# A helical minibinder against cyclic pyranopterin monophosphate synthase

Our starting design is an 80-residue minibinder that lays two helices across cyclic pyranopterin monophosphate synthase from Clostridium perfringens.

Target sequence: MDNKLTHFDNKGNAVMVDVSNKNETERIAIATGTVKASSETIELIKSDQIGKGDVLGVARVAGIMAMKNTSNLIPMCHPVMITGSSIDFEIDSEKNEIRITATSKVVHKTGVEMEALTGVSIAALTIYDMCKAVDKRMVIGDIHLVKKLGGKSGEFNF

Starting binder: GRTLAEIERDYWREMQVLGYLLQQTAQRKMRLDRDADEYGPGSPAAREDYRALAEINRDMYAVLERIMALEAEYARVAAQ

The two are predicted to dock like this:
């Protein structure tokens, strides 16, 4: 089943897809995104200077929390208990860019692509929020699914 | 050991704690923004606010570790 399974009832209300007939399998999704910032902002984040604090640490926590709460943010997502979640950062000082990678894993009847994407998005927004006092020109971008494993639709690689 | 229902209950209880800590983060971030605007981002006031945010972040990591332990337990019990 590789199509969206969203339905509307006879009153026009959106309803969650019934997945009771799908087998539970291990499902993994990996998403990525970037925050571009000034070289000064990148150096402040790298140095973990007292004035900026642990920006990436806070962003990691916020992103992981968002991954676990995705059903409350994305209306058609099933509530699931994710059994693996991580967010990693890579700072590229030559590009003045932070790459965010979120990995979501579950044993469930549905995939976890939206959880990974939500984690990246909120981590990026948290970096933005914490640094906006000194850099209002940051750009969040390049948010996309990198890889999907498991389920009947099979493997996806970007 | 705990049942799946008990694990799930404890998981969502810990998620509630994490939500509370996020509220504390948001409140302290507002103070940081005010202090950074008024006194400068490198000022003693802003640095203290940032230090306080780091303490809340440590608490959030501790909660996340408990949540991950519950997730691992859930996976083990569900596999039985």
């Amino acid at each position: 089943m590789d199509n969206k399974l969203t339905h509307f009832d006879n009153k026009g209300n959106a309803v969650m897809v019934d997945v009771s007939n799908k087998n539970e399998t291990e499902r993994i999704a990996i998403a990525t995104g970037t925050v571009k910032a000034s070289s000064e902002t990148i150096e402040l984040i790298k140095s973990d200077q007292i004035g900026k604090g642990d920006v990436l640490g806070v962003a990691r926590v916020a992103g992981i929390m968002a991954m676990k709460n995705t059903s409350n943010l994305i209306p058609m997502c099933h509530p699931v208990m994710i059994t693996g979640s991580s967010i990693d950062f890579e700072i590229d000082s030559e590009k003045n860019e932070i790459r965010i990678t979120a990995t979501s894993k579950v044993v469930h009847k549905t995939g976890v692509e939206m959880e990974a994407l939500t984690g990246v998005s909120i981590a990026a927004l948290t970096i933005y929020d914490m640094c906006k006092a000194v850099d209002k020109r940051m750009v969040i971008g390049d948010i996309h699914l990198v890889k999907k494993l498991g389920g009947k639709s099979g493997e996806f690689n970007f | 050991g705990r049942t799946l229902a008990e694990i799930e209950r404890d998981y969502w209880r810990e998620m509630q704690v994490l939500g509370y800590l996020l509220q504390q983060t948001a409140q302290r971030k507002m103070r940081l923004d005010r202090d950074a605007d008024e006194y400068g981002p490198g000022s003693p006031a802003a640095r203290e606010d940032y230090r306080a945010l780091a303490e809340i972040n440590r608490d959030m990591y501790a909660v996340l570790e408990r949540i991950m332990a519950l997730e691992a337990e859930y996976a083990r019990v569900a596999a039985q």

The binder's first helix rests Leu18 and Leu22 against target Met65. Its second sets Met60 and Tyr61 against target Val61, pairs Glu71 with target Lys68, and reaches target Met81 with Tyr74.

Every structure and outcome here is computed, not measured. Each mutant carries edits to the best binder so far, the parent, and is judged against it.

## Around the target's central helix

Do tryptophan 12 to glutamate and proline 41 to tryptophan loosen the binder's hold?

Result: No, the predicted hold is about the same, and the parent stays. Binder Trp12 only grazes target Lys68 and Asn69, and glutamate makes no lasting contact. Neither residue at loop position 41 engages the target. The binder shifts and trades contacts elsewhere, perhaps evenly.

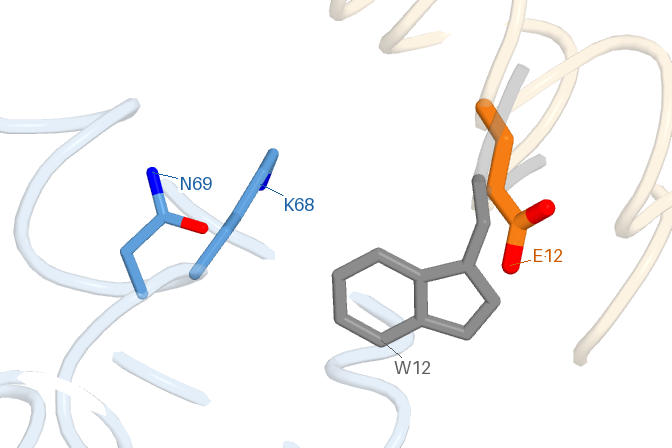
Tryptophan 12 to glutamate, with the old side chain gray, the new one orange, and target Lys68 and Asn69 blue. Here and below, any dashes link polar atoms that lie close in one sampled model; the discussion ignores those that don't recur across predictions.

Would ordering methionine 68 to aspartate give us a better binder?

Result: Yes, a better binder is predicted, and it becomes the parent. Neither side chain touches the target steadily, so direct contacts do not explain the gain. An acid may simply suit the neighbourhood of the target's positively charged Lys68.

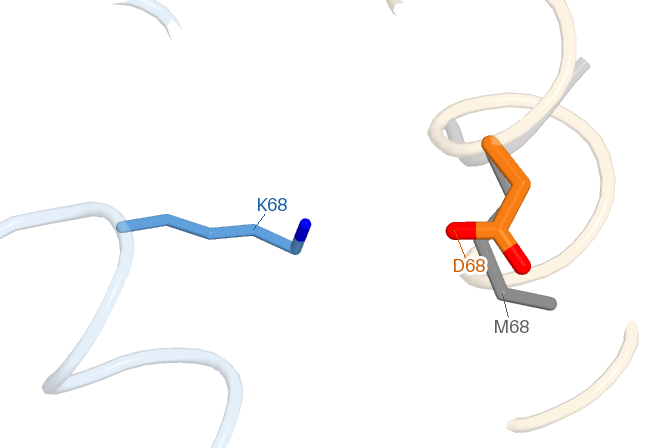
Methionine 68 to aspartate, shown with target Lys68.

Is methionine 60 to isoleucine an upgrade?

Result: No, a slight predicted downgrade, so we keep the parent. Both side chains meet target Val61, but the binder shifts and its Tyr61 and Leu64 lose that valine. Isoleucine branches close to the backbone and may fit this parent's packing less comfortably.

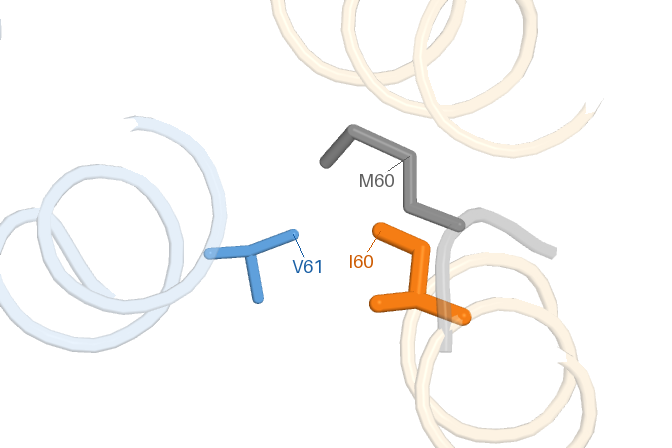
Methionine 60 to isoleucine, beside target Val61.

## The two ends of the interface

Do tyrosine 50 to arginine and alanine 75 to histidine reduce affinity?

Result: No, predicted affinity rises sharply, and both edits carry forward. Binder position 50 gives up its contact with target Gly51, and the pose moves. Where Ala75 merely brushes target Thr83, His75 lies against target Met81 and Thr83 and hydrogen-bonds to the Met81 backbone. That anchor is a plausible cause, though the edits are not tested apart.

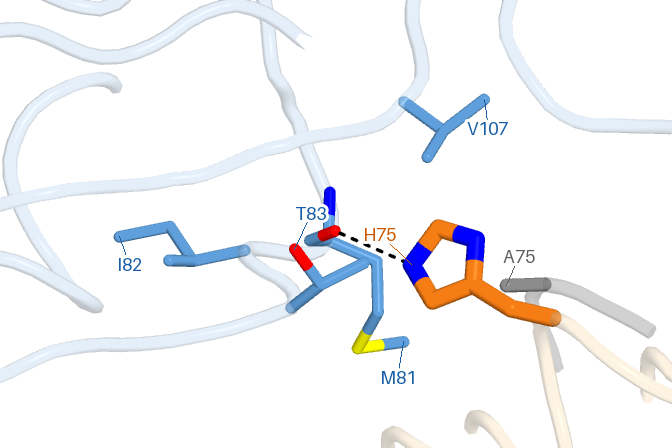
Alanine 75 to histidine, with target Met81, Ile82, Thr83 and Val107.

Is the hold weakened by tyrosine 61 to aspartate, alanine 78 to serine, alanine 79 to tyrosine and glutamine 80 to tryptophan?

Result: No, the modelled hold hardly changes, and none is kept. Binder position 61 swaps contact with target Val61 for a salt bridge to target Lys52. The new Tyr79 hydrogen-bonds to target Glu24 and the Val107 backbone, while binder positions 78 and 80 stay unengaged. Binder Met60 loses target Val61, and His75 no longer rests against target Met81, so gains and losses may cancel.

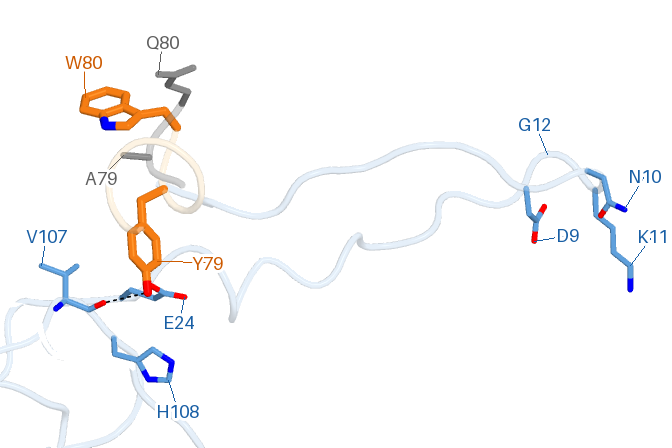
Alanine 79 to tyrosine and glutamine 80 to tryptophan, with target residues including Glu24, Val107 and His108.

Would we get a better binder from tyrosine 11 to phenylalanine, leucine 18 to alanine, lysine 29 to arginine and proline 44 to alanine?

Result: Yes, the prediction is better, and this mutant becomes the parent. Binder Phe11 keeps target Met81 and adds Lys68, while binder Arg29 keeps target Met130 and adds a salt bridge to Asp48. The smaller Ala18 retains target Met65 but loses Val61, and binder Leu22 slips off Met65. Binder Ala44 makes no steady contact, though alanine generally suits a helix better than proline. No single edit can claim the credit.

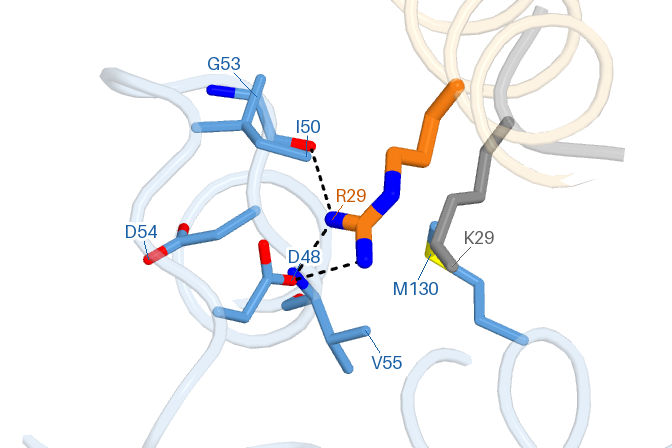
Lysine 29 to arginine, with target residues including Asp48, Asp54 and Met130.

## Along the second helix

Is asparagine 57 to leucine with methionine 60 to alanine an upgrade?

Result: No, more of a predicted sidegrade, and the parent stands. Binder position 57 leaves target Lys52 to lie across Asp54, Gly57 and Val58, and binder Ala60 still reaches target Val61. Farther along, binder His75 loses its grip on target Met81, which may offset the new packing.

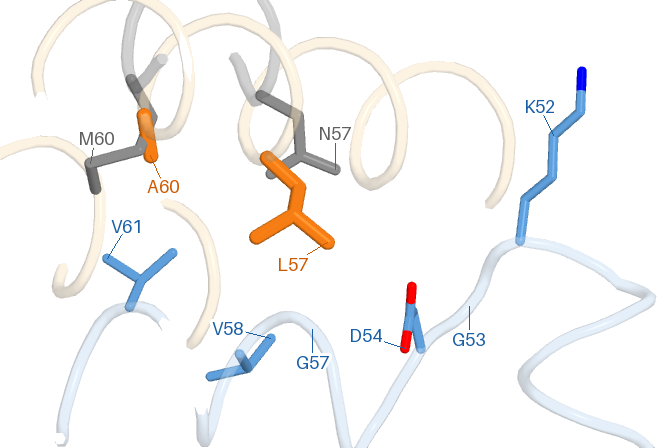
Asparagine 57 to leucine and methionine 60 to alanine, with target residues including Lys52, Asp54, Val58 and Val61.

Do arginine 29 to valine, asparagine 57 to alanine, aspartate 68 to phenylalanine and histidine 75 to glutamate reduce affinity?

Result: Yes, predicted affinity falls steeply, and the edits are dropped. The mutant cannot be placed reliably, so we can only read what it replaces. In the parent, Arg29 and Asp68 form salt bridges with target Asp48 and Lys68, Asn57 touches target Lys52, and His75 bonds to the backbone of target Met81. Disturbing them all may be too much.

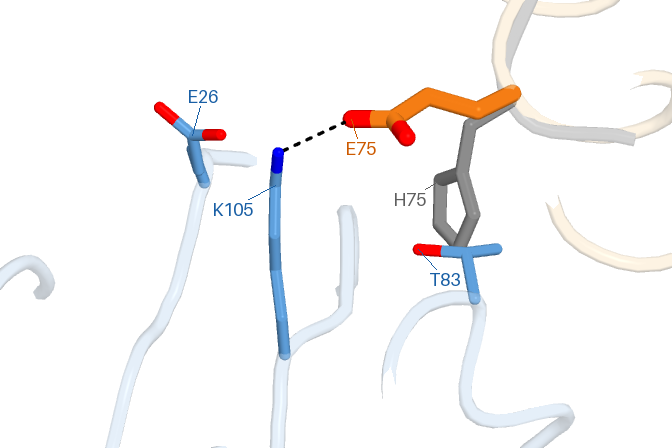
Histidine 75 to glutamate, with the old binder laid onto the new pose near target Glu26, Thr83 and Lys105.

## The first helix and its margins

Would ordering glutamine 16 to aspartate give us a better binder?

Result: No, a worse one is predicted, so glutamine stays. Neither residue holds a target contact, and a new hydrogen bond from binder Asn57 to the backbone of target Lys52 does not explain a loss. Aspartate's low helix propensity might matter at this site.

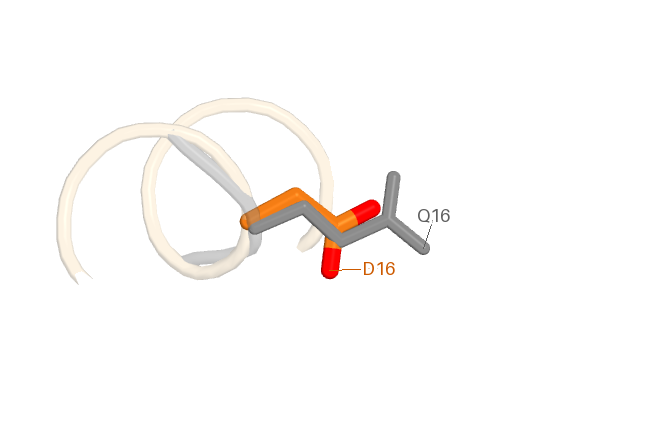
Glutamine 16 to aspartate, with no target residue near enough to draw.

Is threonine 25 to histidine with glutamate 65 to aspartate an upgrade?

Result: No, a predicted downgrade, and the parent remains. Binder His25 settles against target Val58, which threonine only skims, and binder position 65 has no steady partner either way. Binder Arg29 trades its salt bridge with target Asp48 for contact with Ile50, possibly a poor exchange in this setting.

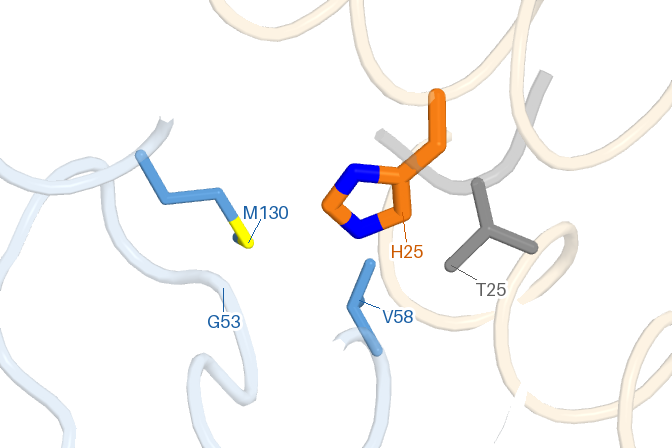
Threonine 25 to histidine, with target Gly53, Val58 and Met130.

Do methionine 15 to valine, threonine 25 to phenylalanine, arginine 29 to leucine and tyrosine 61 to glutamine reduce affinity?

Result: Yes, computed affinity drops greatly, and we keep the parent. No dependable pose emerges. The edits replace the side chains covering target Met65 and Lys68 (binder Met15), Asp48 and Met130 (binder Arg29), and Lys52 and Val61 (binder Tyr61). We cannot tell which change matters most.

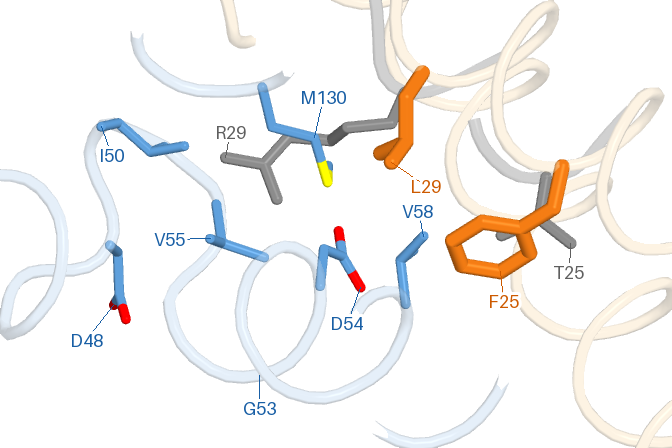
Arginine 29 to leucine and threonine 25 to phenylalanine, with target residues including Asp48, Val58 and Met130.

## Across both helices

May I ask whether asparagine 57 to alanine, glutamate 65 to arginine, aspartate 68 to phenylalanine and histidine 75 to glutamate loosen the hold?

Result: Yes, the predicted hold is far weaker, and nothing carries forward. Again the binder's placement is uncertain. The edits at 57, 68 and 75 have now fared badly with and without binder Arg29. That casts suspicion on the trio, which replaces the parent's links to target Lys52, Lys68 and Met81.

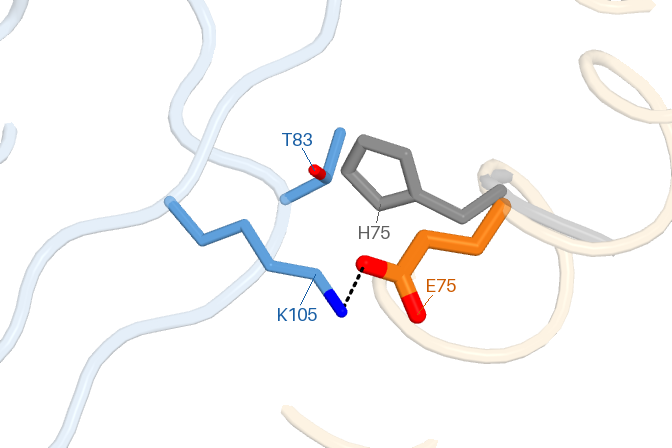
Histidine 75 to glutamate, with the old binder overlaid on the new pose beside target Thr83 and Lys105.

Would methionine 60 to isoleucine give us a better binder from the present parent?

Result: No, an equivalent one is predicted, so methionine stays. Either residue touches target Val61, while binder Arg29 moves from target Asp48 to Gly51, Lys52 and Asp54. This edit's earlier slight penalty apparently depends on its surroundings.

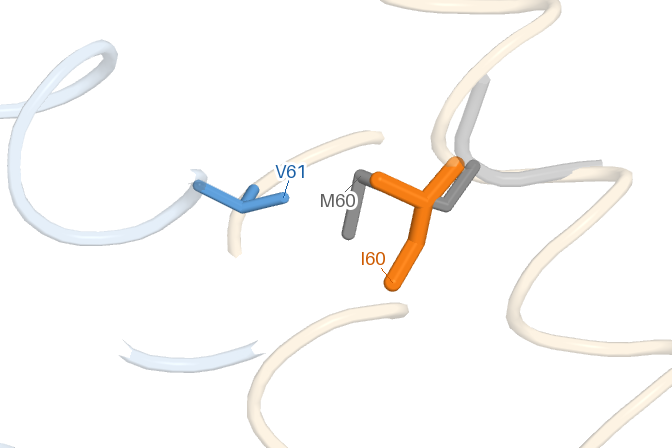
Methionine 60 to isoleucine, next to target Val61.

Is it an upgrade to combine threonine 25 to histidine, asparagine 57 to leucine, methionine 60 to alanine and glutamate 65 to aspartate?

Result: Yes, a predicted upgrade, and all four enter the parent. Binder His25 and Leu57 now both meet target Val58, Ala60 keeps target Val61, and binder Asp65 stays unengaged. Binder Leu22 regains target Met65. Binder Arg29 leaves target Asp48 for Lys52, which also forms a salt bridge with binder Asp33.

Separately, one pair of these edits is neutral and the other harmful. Together they may enclose target Val58 from both helices, while removing binder Asn57 frees target Lys52 for new partners.

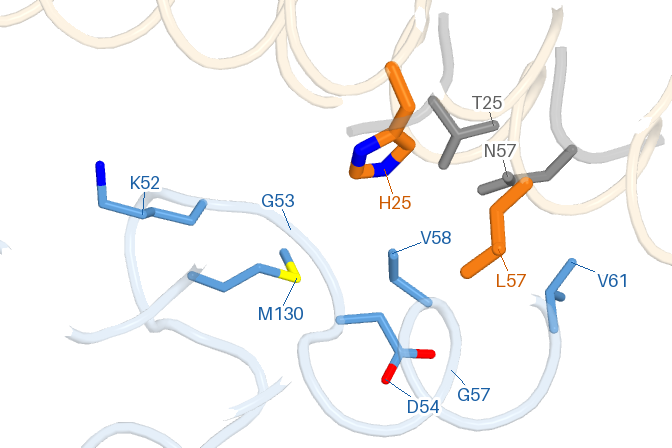
Asparagine 57 to leucine and threonine 25 to histidine, with target residues including Lys52, Asp54, Gly57 and Val58.

Does histidine 25 to phenylalanine reduce affinity?

Result: No, predicted affinity seems steady, and histidine stays. Phenylalanine keeps target Val58 and adds Gly53 and Met130. However, binder Arg29 leaves target Met130 and Lys52 for Asp48, and binder Asp33 loses its salt bridge, so the exchange appears even.

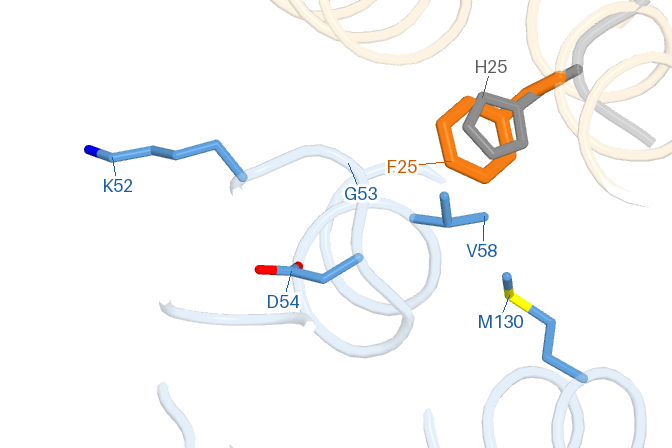
Histidine 25 to phenylalanine, with target residues including Gly53, Val58 and Met130.

Is the hold reduced by phenylalanine 11 to asparagine, methionine 15 to glutamate, leucine 22 to phenylalanine and tyrosine 61 to phenylalanine?

Result: Yes, the modelled hold is greatly reduced, and the parent stands. Binder positions 11 and 15 both lose target Lys68 and now set polar groups against target Met81 and Met65. Binder Phe22 keeps leucine's partners. Lacking a hydroxyl, binder Phe61 loses the hydrogen bonds to target Arg60 and the Gly57 backbone, and binder Asp33 also loses its salt bridge. Any of these changes may contribute.

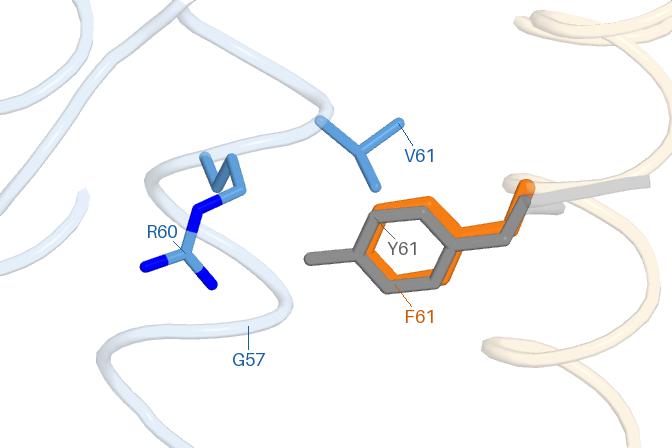
Tyrosine 61 to phenylalanine, with target Gly57, Arg60 and Val61.

## The whole interface

The best design is the mutant that adds His25, Leu57, Ala60 and Asp65 to the earlier kept edits, and it is predicted to bind far better than the start.

Final binder: GRTLAEIERDFWREMQVAGYLLQQHAQRRMRLDRDADEYGPGSAAAREDRRALAEILRDAYAVLDRIDALEAEYHRVAAQ

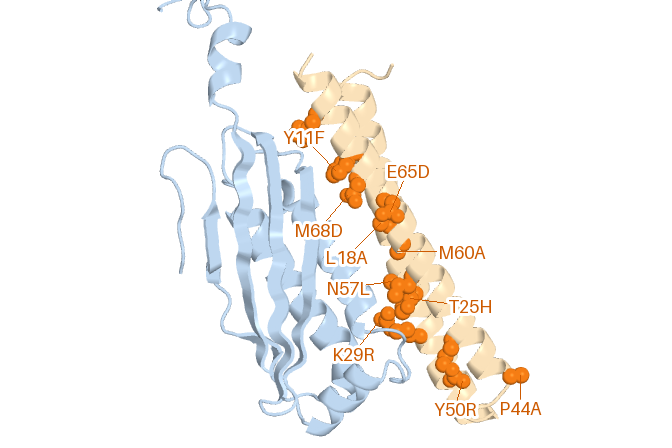
The final complex, with the target pale blue, the binder pale orange and side chains that differ from the start as orange spheres.

What does this target want? The predictions favor a largely nonpolar face over its Val58, Val61 and Met65, supplied by binder Met15, Leu22, Leu57 and Leu64. Alanine suffices at binder positions 18 and 60, and either histidine or phenylalanine serves at 25 alongside Leu57 and Ala60.

Around that core, they favor acids facing the target's lysines: binder Asp68 and Glu71 at Lys68, and binder Asp33 at Lys52. They also favor rings around target Met81, from binder Phe11, Tyr74 and His75, with the histidine bonding to the backbone. Binder Tyr61 adds hydrogen bonds, and the long Arg29 reaches target Lys52 and Met130.

The predictions disfavor combinations that make binder positions 11 and 15 polar or replace Asp68 and His75 together, and they disfavor aspartate at 16. They also favor judging neighbouring edits together, since edits that bring nothing apart can help in combination.